The binder covers a patch of a ferredoxin from the Terrabacteria group, where exposed hydrophobic side chains on short helices and a neighbouring strand lie among polar and acidic residues. The binder is an antibody Fv, and its residues are numbered sequentially along each chain, not by an antibody scheme. All structures and binding effects described here are computed predictions, not measurements.

Target sequence: MGDDRQSSTGRFRLWIDDACITACQCVLIDPELFGFDDDGVTVVLVDEVPGDKLPSASAAVDNCPIGAIHLDPTPHV

Starting design: VH: QVQLVQSGAEVKKPGSSVKVSCKASGGSFSNSAIIWVRQAPGQGLEWMGRIIPLPGDTNYAQKFQGRVTITADKSTTTAYMELSSLRSEDTAVYYCARIPLTPEEAGKQDWGQGTLVTVSS VL: DIQMTQSPSTLSASVGDRVTITCRASQSIYDYLAWYQQKPGKAPKLLIYKASSLRSGVPSRFSGSGSGTEFTLTISSLQPDDFATYYCQQYFSGTDTFGQGTKLEIK

This is the structural model for those sequences.
């Protein structure tokens, strides 16, 4: 269930691609990682996912029915 | 600190509709989800649906899809739940609750007092 | 919708007892599980969110544990105020669900 990402030895980026129509459930799941902008559009609130939030980020990826939420290792530093 | 005040009890005939209001005061409405939960006499809690007023997003339990409509009016900080095609099984106390969507308010839920809706023929 | 199954349905216990109520989800909900207490004629009261986070003002004798599909609520030393009905609720999916409830009665 994404348990290996809880090791948090690397740096991870969370982002929402253009396929996402609404991602409102992820704000309910983790309001520290996701929020709404002034227009009510769901946005990611962090540049990098804190290690202790990797389980929440993984849950958001798994919960998205269209696969629009992504959790990737950062390609550079 | 936040109060949710619901509209009063109603007696309805089968086949009609009911619209219950839930007015929030003393706190933020926009940074919240409003959920609706009912409880038939002697029965457990049943989640009906929710709205997130800022984007206007709604989700409904599958059982109520097609019969329930949840709306919100940000200018009056009031949410509404309308249930149509009422049956005797819809006799219940209907609750609204505010779920904060900000991390500093985690765990700070507010519940309305409940609205008894009685459906009798 | 994700099904939540509580056990037991009714639990008889005495003041001072340690009691455990369990809740099982039909699929993984990670740790997005809340526990509620309800007394007759009153709205439900949140006790625990995120499986194990105690709401401010809830006595420390209440604790929650579990993740994935199996969850427990424990009351370490039962007090008279704790006789009530307890519900688990998942909030992982877009359509939340409650367990059937566990009525905790005085023995």
């Amino acid at each position: 269930m994404g348990d290996d990402r809880q090791s948090s030895t690397g740096r991870f980026r969370l982002w929402i691609d253009d396929a996402c129509i609404t991602a409102c459930q992820c704000v309910l799941i983790d309001p520290e990682l996701f929020g709404f902008d002034d227009d009510g559009v769901t946005v990611v609130l962090v540049d990098e996912v804190p290690g202790d939030k990797l389980p929440s980020a993984s849950a958001a990826v798994d919960n998205c029915p269209i696969g629009a939420i992504h959790l990737d290792p950062t390609p550079h530093v | 600190q936040v109060q949710l005040v619901q509209s009063g009890a109603e007696v309805k005939k089968p086949g009609s509709s009911v619209k219950v209001s839930c007015k929030a005061s003393g706190g933020s409405f926009s940074n919240s989800a409003i959920i609706w939960v009912r409880q038939a006499p002697g029965q457990g809690l049943e989640w009906m649906g929710r709205i997130i007023p800022l984007p206007g997003d709604t989700n409904y339990a599958q059982k109520f899809q097609g019969r329930v409509t949840i709306t919100a009016d940000k200018s009056t900080t009031t949410a509404y739940m309308e249930l149509s095609s009422l049956r005797s099984e819809d006799t219940a106390v209907y609750y609204c609750a505010r779920i904060p969507l900000t991390p500093e308010e985690a765990g700070k839920q507010d519940w309305g007092q409940g609205t008894l809706v009685t459906v009798s023929s | 919708d994700i099904q939540m199954t509580q056990s037991p349905s009714t639990l008889s216990a005495s003041v001072g007892d340690r009691v455990t109520i369990t809740c099982r989800a039909s699929q993984s909900i990670y740790d997005y599980l809340a526990w509620y207490q309800q007394k007759p004629g009153k709205a439900p009261k949140l006790l625990i969110y995120k499986a194990s986070s105690l709401r401010s003002g809830v006595p420390s004798r209440f604790s929650g544990s579990g993740s994935g599909t199996e969850f427990t609520l424990t009351i370490s030393s039962l007090q008279p105020d704790d006789f009530a009905t307890y519900y688990c609720q998942q909030y992982f999916s877009g359509t939340d669900t409650f367990g059937q409830g566990t009525k905790l009665e005085i023995k």

## Step 1: heavy-chain 52 and light-chain 96

Problem: Does heavy-chain Ile52→Leu / light-chain Asp96→Val improve predicted binding to the target?

Solution: No, it is roughly neutral, and the starting design remains the running best. Heavy-chain Ile52, in CDR-H2, rests against target Cys24, Leu28 and Phe36, while light-chain Asp96, in CDR-L3, only grazes target Gln25. The variant cannot be placed reliably on the target, so contacts do not explain the tie.

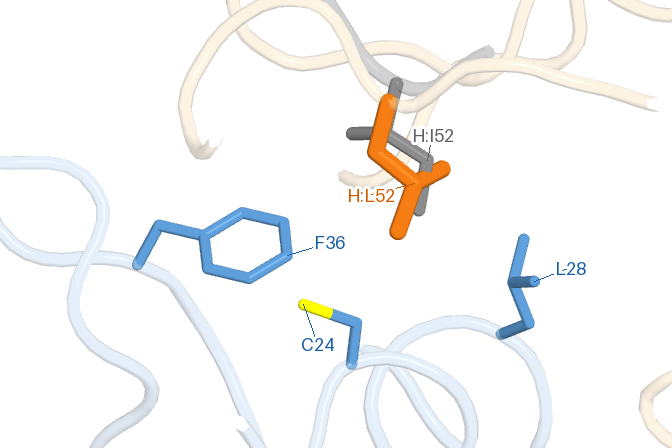
Heavy-chain Ile52→Leu beside target Cys24, Leu28 and Phe36, with the old side chain gray, the new one orange and target residues blue. Each close-up shows one of several predicted models, with close polar atoms joined by dashes; the discussion ignores those that don't recur across predictions.

## Step 2: heavy-chain 57 and light-chain 50

Problem: Briefly, what does heavy-chain Asp57→Glu / light-chain Lys50→Arg do to binding?

Solution: It improves predicted binding, and both mutations carry forward. Each keeps its charge and gains reach. Heavy-chain Glu57, in CDR-H2, meets target Cys24 as the aspartate does. Light-chain Arg50, in CDR-L2, keeps a faint contact with target Ser56 and also brushes Ile29. Elsewhere, light-chain Phe92 gains contact with target Asp62, while heavy-chain Ile52 leaves target Leu28. These small shifts offer no clear cause, and neither mutation can take sole credit.

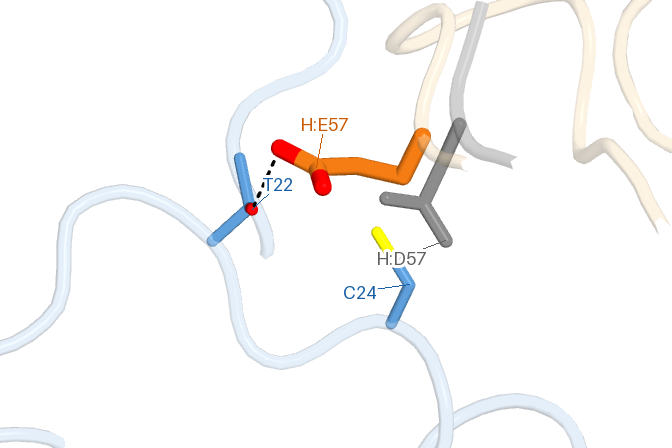
Heavy-chain Asp57→Glu beside target Thr22 and Cys24.

## Step 3: heavy-chain 54 and light-chain 92

Problem: If we introduce heavy-chain Leu54→Ile / light-chain Phe92→Gln, should we expect the binder to improve?

Solution: No, expect a steep decline, so the running best stands. Heavy-chain Leu54, in CDR-H2, covers target Phe36 and Gly40. Light-chain Phe92, in CDR-L3, lies against target Ile29, Ala59, Asp62 and Asn63, and its backbone hydrogen-bonds to Gln25 and Asn63. Trading that broad ring for a polar amide plausibly costs packing, but the variant has no dependable bound model, and either mutation could be responsible.

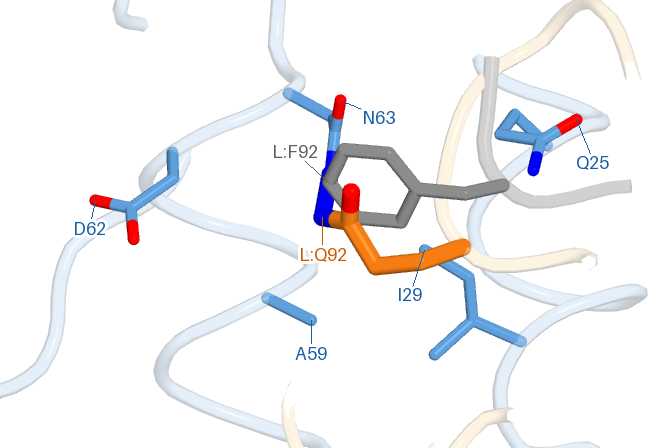
Light-chain Phe92→Gln among target Gln25, Ile29, Ala59, Asp62 and Asn63.

## Step 4: heavy-chain 31

Problem: Could you help me check whether the heavy-chain Asn31→Arg version is a better binder than the running best?

Solution: Yes, it is predicted to be the better binder, and it becomes the running best. Heavy-chain Asn31, in CDR-H1, scarcely reaches target Phe36. Arginine hydrogen-bonds to the backbone of target Phe36 and Asp37 and forms a salt bridge with Asp38. Its length and positive charge appear to suit this acidic strand, outweighing the packing lost between heavy-chain Arg50, Leu54 and Pro103 and target Leu28, Phe36 and Pro31, respectively.

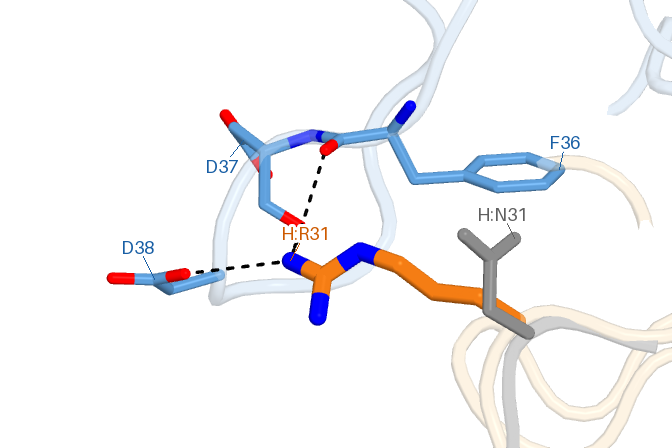
Heavy-chain Asn31→Arg beside target Phe36, Asp37 and Asp38.

## Step 5: heavy-chain 54 and 101

Problem: Weaker or stronger: the binder with heavy-chain Leu54→Phe / Leu101→Pro?

Solution: Much weaker in the prediction, and neither mutation is kept. In the running best, heavy-chain Leu54 touches target Gly40, and heavy-chain Leu101, in CDR-H3, sits on target Val27 and Leu28. Proline is shorter than leucine and restricts the backbone, so it may spoil both packing and loop shape. The variant's placement is too uncertain to confirm this, and this step alone cannot separate the mutations.

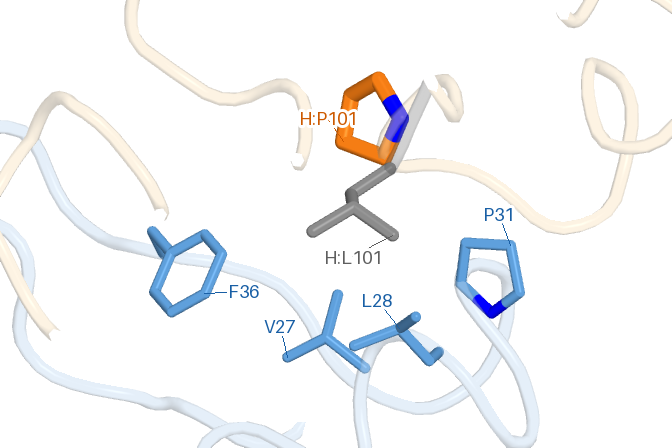
Heavy-chain Leu101→Pro, with the variant overlaid on the earlier design's pose, near target Val27, Leu28, Pro31 and Phe36.

## Step 6: heavy-chain 50 and light-chain 30

Problem: Does heavy-chain Arg50→Tyr / light-chain Tyr30→Val improve binding to the target?

Solution: No, it makes predicted binding worse and is dropped. Heavy-chain Arg50, in CDR-H2, hydrogen-bonds to target Gln25, whereas tyrosine leans on Leu28 instead. Light-chain Tyr30, in CDR-L1, lies over target Ala59 and Asp62 and hydrogen-bonds to the latter, whereas valine makes no lasting contact.

Light-chain Tyr91 and Phe92 also lose their backbone hydrogen bonds to target Gln25, and Phe92 leaves target Ile29. A new contact between heavy-chain Pro103 and target Leu45 apparently cannot compensate. Either mutation may contribute to the decline.

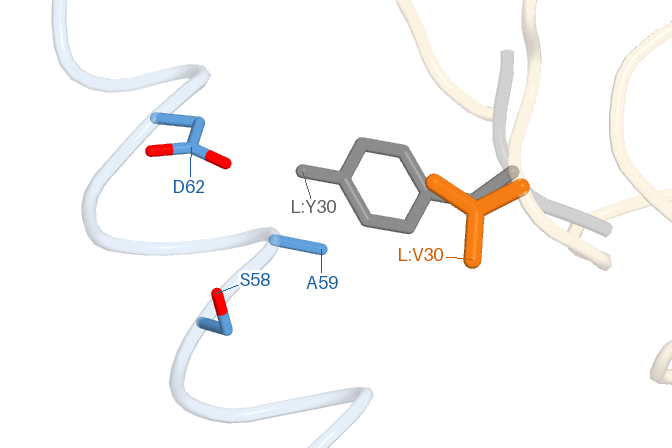
Light-chain Tyr30→Val beside target Ser58, Ala59 and Asp62.

## Step 7: light-chain 95

Problem: In brief, how does light-chain Thr95→Arg affect binding?

Solution: No appreciable effect is predicted, so threonine stays. Neither side chain at this CDR-L3 position holds a contact with the target. Added positive charge seems to offer little without a partner in reach, even against an acidic protein.

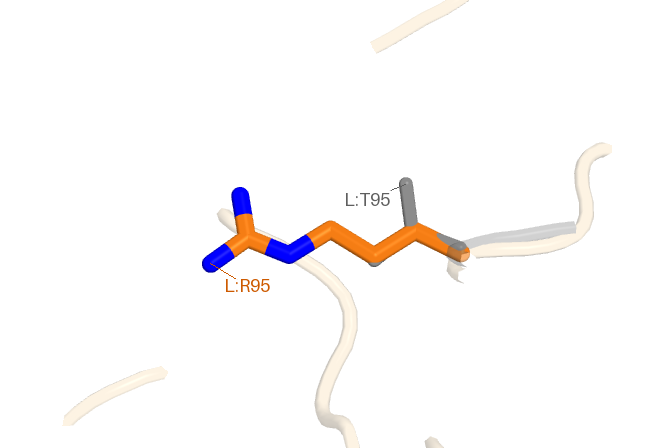
Light-chain Thr95→Arg, with no target residue close enough to be drawn.

## Step 8: heavy-chain 50 and light-chain 92

Problem: Should we expect an improvement from heavy-chain Arg50→Ser / light-chain Phe92→Tyr?

Solution: No, expect a large decline, which leaves the running best unchanged. Serine is probably too short to replace the hydrogen bond from heavy-chain Arg50 to target Gln25. Tyrosine adds a hydroxyl where light-chain Phe92 nestles against target Ile29, Ala59 and Asn63, and burying it could be costly. With no trustworthy model of this complex, both explanations remain conjecture.

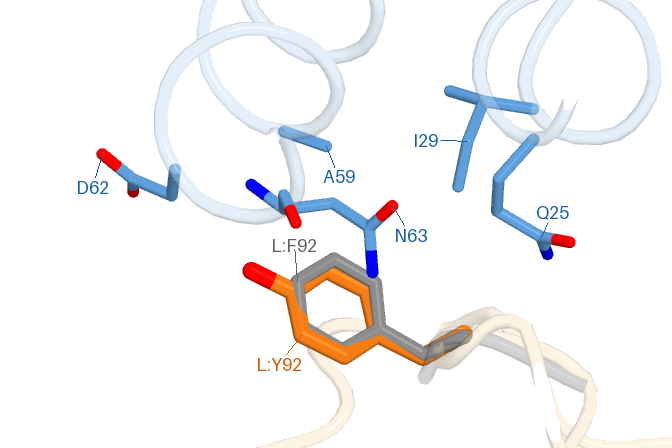
Light-chain Phe92→Tyr, with the variant overlaid on the earlier design's pose, among target Gln25, Ile29, Ala59, Asp62 and Asn63.

## Step 9: light-chain 32

Problem: I would welcome a second opinion: does the light-chain Tyr32→Leu version bind better than the running best?

Solution: Yes, it is modelled as the better binder and carries forward. Light-chain Tyr32, in CDR-L1, contacts target Ile29 and Ala59 and hydrogen-bonds to Ser56 and the Ile29 backbone. Leucine keeps only the nonpolar contacts.

Heavy-chain Ala33, Leu54 and Pro103 now meet target Leu28, Phe36 and Leu45, respectively, although light-chain Phe92 loses its hold on target Gln25 and Ile29. Removing the bulky ring may let the Fv settle in a way that is worth more than the lost hydrogen bonds.

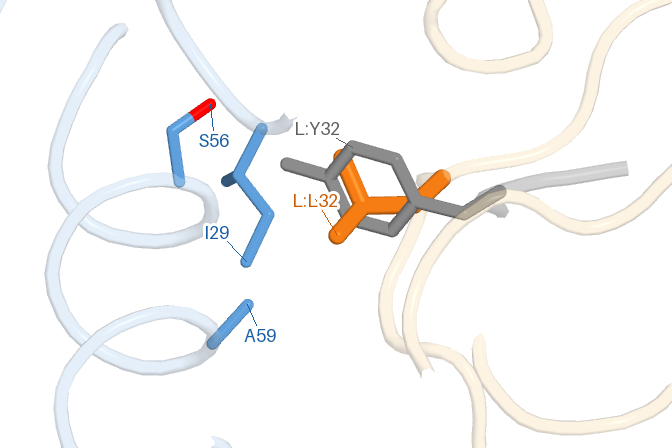
Light-chain Tyr32→Leu beside target Ile29, Ser56 and Ala59.

## Step 10: heavy-chain 101

Problem: Is the binder weaker or stronger with heavy-chain Leu101→Trp?

Solution: It is predicted to be far weaker, so leucine stays. Leucine contacts target Val27 and Leu28, while tryptophan keeps Val27 but exchanges Leu28 for Gly35 and Phe36. Heavy-chain Pro103 gains target Pro31, but heavy-chain Arg31 loses its hydrogen bonds and salt bridge to target Phe36, Asp37 and Asp38. The large indole probably crowds the strand that the arginine needs to reach.

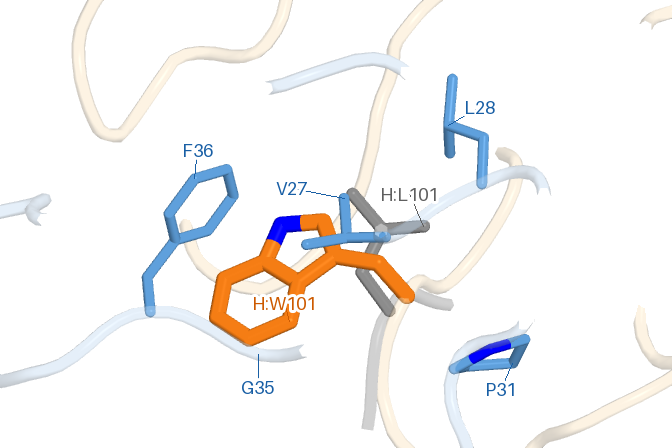
Heavy-chain Leu101→Trp among target Val27, Leu28, Pro31, Gly35 and Phe36.

## Step 11: light-chain 32

Problem: Does light-chain Leu32→Ser improve binding to the target?

Solution: Yes, predicted binding improves, and serine replaces leucine in the running best. Serine only skims target Ile29 and Ala59, where leucine makes firm contact. However, light-chain Asp31 now meets target Pro55 and light-chain Tyr91 meets target Ile29, while heavy-chain Ala33 eases off target Leu28. The trend from tyrosine through leucine to serine suggests that a small residue here gives its neighbours room to engage.

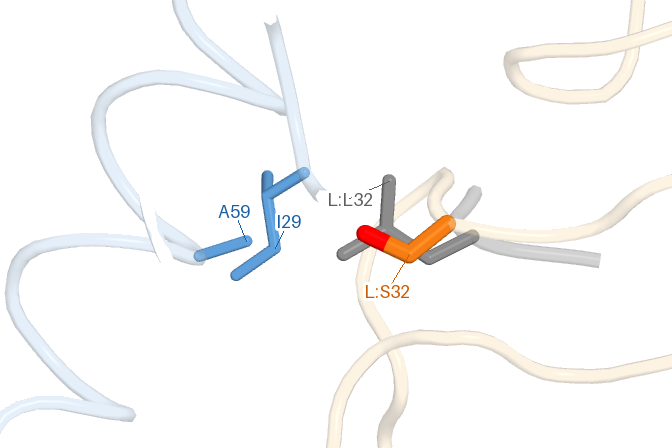
Light-chain Leu32→Ser beside target Ile29 and Ala59.

## Step 12: heavy-chain 33

Problem: Briefly, what does heavy-chain Ala33→Leu mean for binding?

Solution: It impairs predicted binding and is not kept. Alanine at this CDR-H1 position is just within reach of target Leu28, and leucine presses against it. The contacts do not explain the loss, though the larger side chain may be a strained fit.

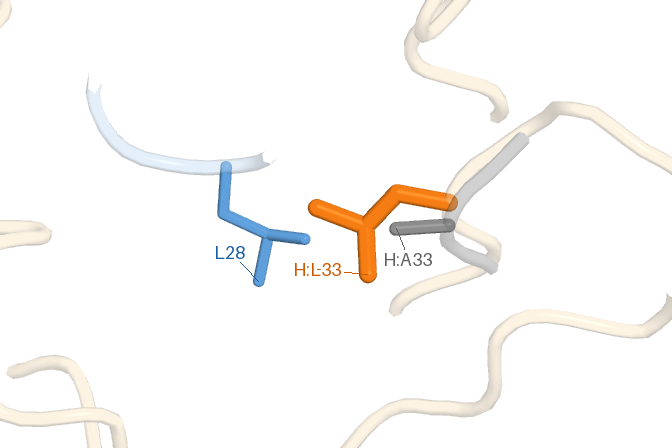
Heavy-chain Ala33→Leu beside target Leu28.

## Step 13: heavy-chain 103

Problem: If we introduce heavy-chain Pro103→Arg, should the binder improve?

Solution: No, expect no meaningful change, and proline remains. Both side chains at this CDR-H3 position lie against target Glu32 and Leu45. Arginine adds a hydrogen bond to the Leu45 backbone, but heavy-chain Ile52 loses contact with target Leu28. The gain and loss may cancel.

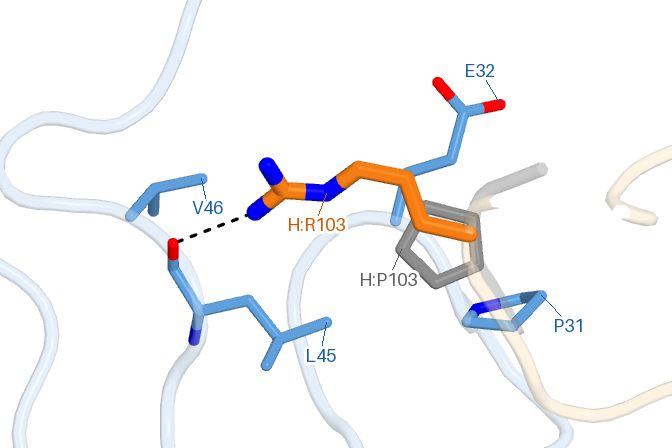
Heavy-chain Pro103→Arg near target Pro31, Glu32, Leu45 and Val46.

## Step 14: heavy-chain 101

Problem: Would you check whether the heavy-chain Leu101→Tyr version binds better than the running best?

Solution: It is predicted to be a poorer binder and is set aside. Tyrosine touches target Val27, Leu28 and Phe36, just as leucine now does, and heavy-chain Ala33 regains target Leu28. Yet heavy-chain Arg31 again loses its bonds to target Phe36, Asp37 and Asp38. As with tryptophan, aromatic bulk here seems to disturb the neighbouring polar anchor.

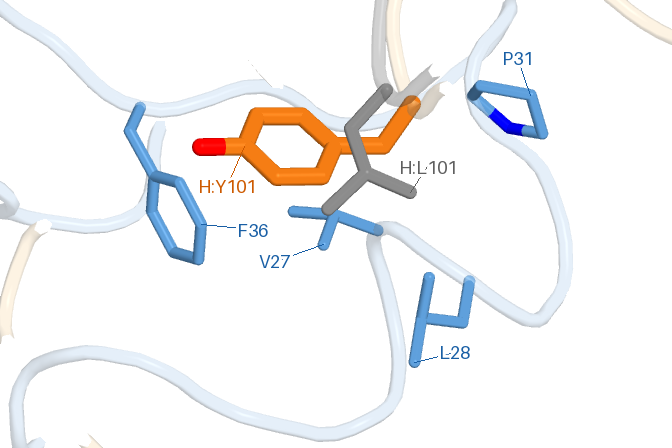
Heavy-chain Leu101→Tyr among target Val27, Leu28, Pro31 and Phe36.

## Step 15: heavy-chain 54

Problem: Weaker or stronger: the binder with heavy-chain Leu54→Phe alone?

Solution: Neither, by prediction, so the running best holds. Leucine covers target Phe36 and Gly40, while phenylalanine covers Asp39 and Gly40, and heavy-chain Arg31 loses its hydrogen bond to the target Asp37 backbone. This tolerance points to heavy-chain Leu101→Pro as the likelier cause of the decline in step 5, although the surrounding design differs.

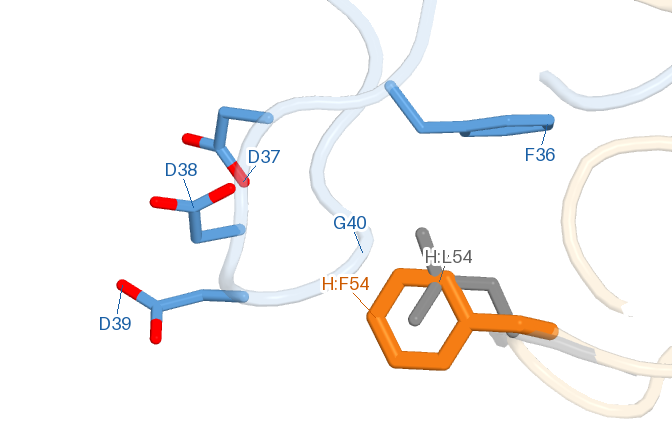
Heavy-chain Leu54→Phe beside target Phe36, Asp37, Asp38, Asp39 and Gly40.

## What this target wants

The overall best design comes from step 11 and carries heavy-chain Asn31→Arg / Asp57→Glu and light-chain Tyr32→Ser / Lys50→Arg. It is predicted to bind far better than the starting design, with moderate confidence in the modelled interface.

Final design: VH: QVQLVQSGAEVKKPGSSVKVSCKASGGSFSRSAIIWVRQAPGQGLEWMGRIIPLPGETNYAQKFQGRVTITADKSTTTAYMELSSLRSEDTAVYYCARIPLTPEEAGKQDWGQGTLVTVSS VL: DIQMTQSPSTLSASVGDRVTITCRASQSIYDSLAWYQQKPGKAPKLLIYRASSLRSGVPSRFSGSGSGTEFTLTISSLQPDDFATYYCQQYFSGTDTFGQGTKLEIK

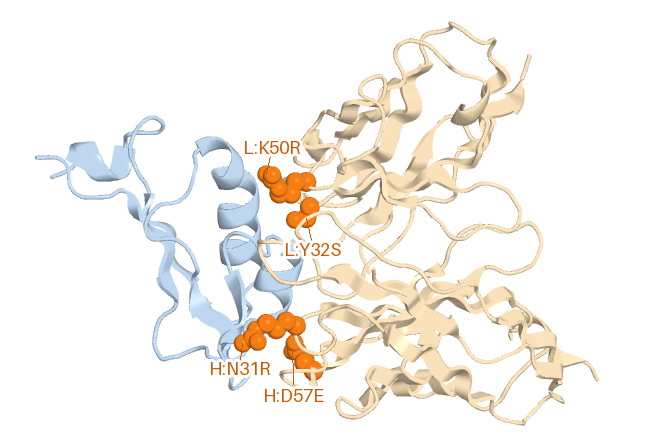
The whole final complex, with the target pale blue, the binder pale orange and side chains that differ from the start as orange spheres.

On the heavy chain, the predictions favor medium-sized hydrophobic side chains, with Ile52, Leu54, Pro55 and Leu101 together covering target Cys24, Val27, Leu28 and Phe36. Long hydrogen-bond donors flank them: heavy-chain Arg31 reaches the target backbone at Phe36 and Asp37 and the charge of Asp38, while heavy-chain Arg50 reaches target Gln25.

On the light chain, they favor a small residue at position 32 among aromatic neighbours. Tyr30 and Phe92 cover the target helix around Ala59 and Asp62, and Tyr91 engages target Gln25 and Ile29. The case for heavy-chain Arg50 and Glu57 and light-chain Tyr30, Arg50 and Phe92 rests on paired mutations. Light-chain Arg50 also sits near the like charge of target Lys53, so its own value is uncertain.

The predictions argue against large aromatics, and probably proline, at heavy-chain 101, and against extra bulk at heavy-chain 33 or light-chain 32. They favor side chains that fill their own space while leaving their neighbours free to reach the target.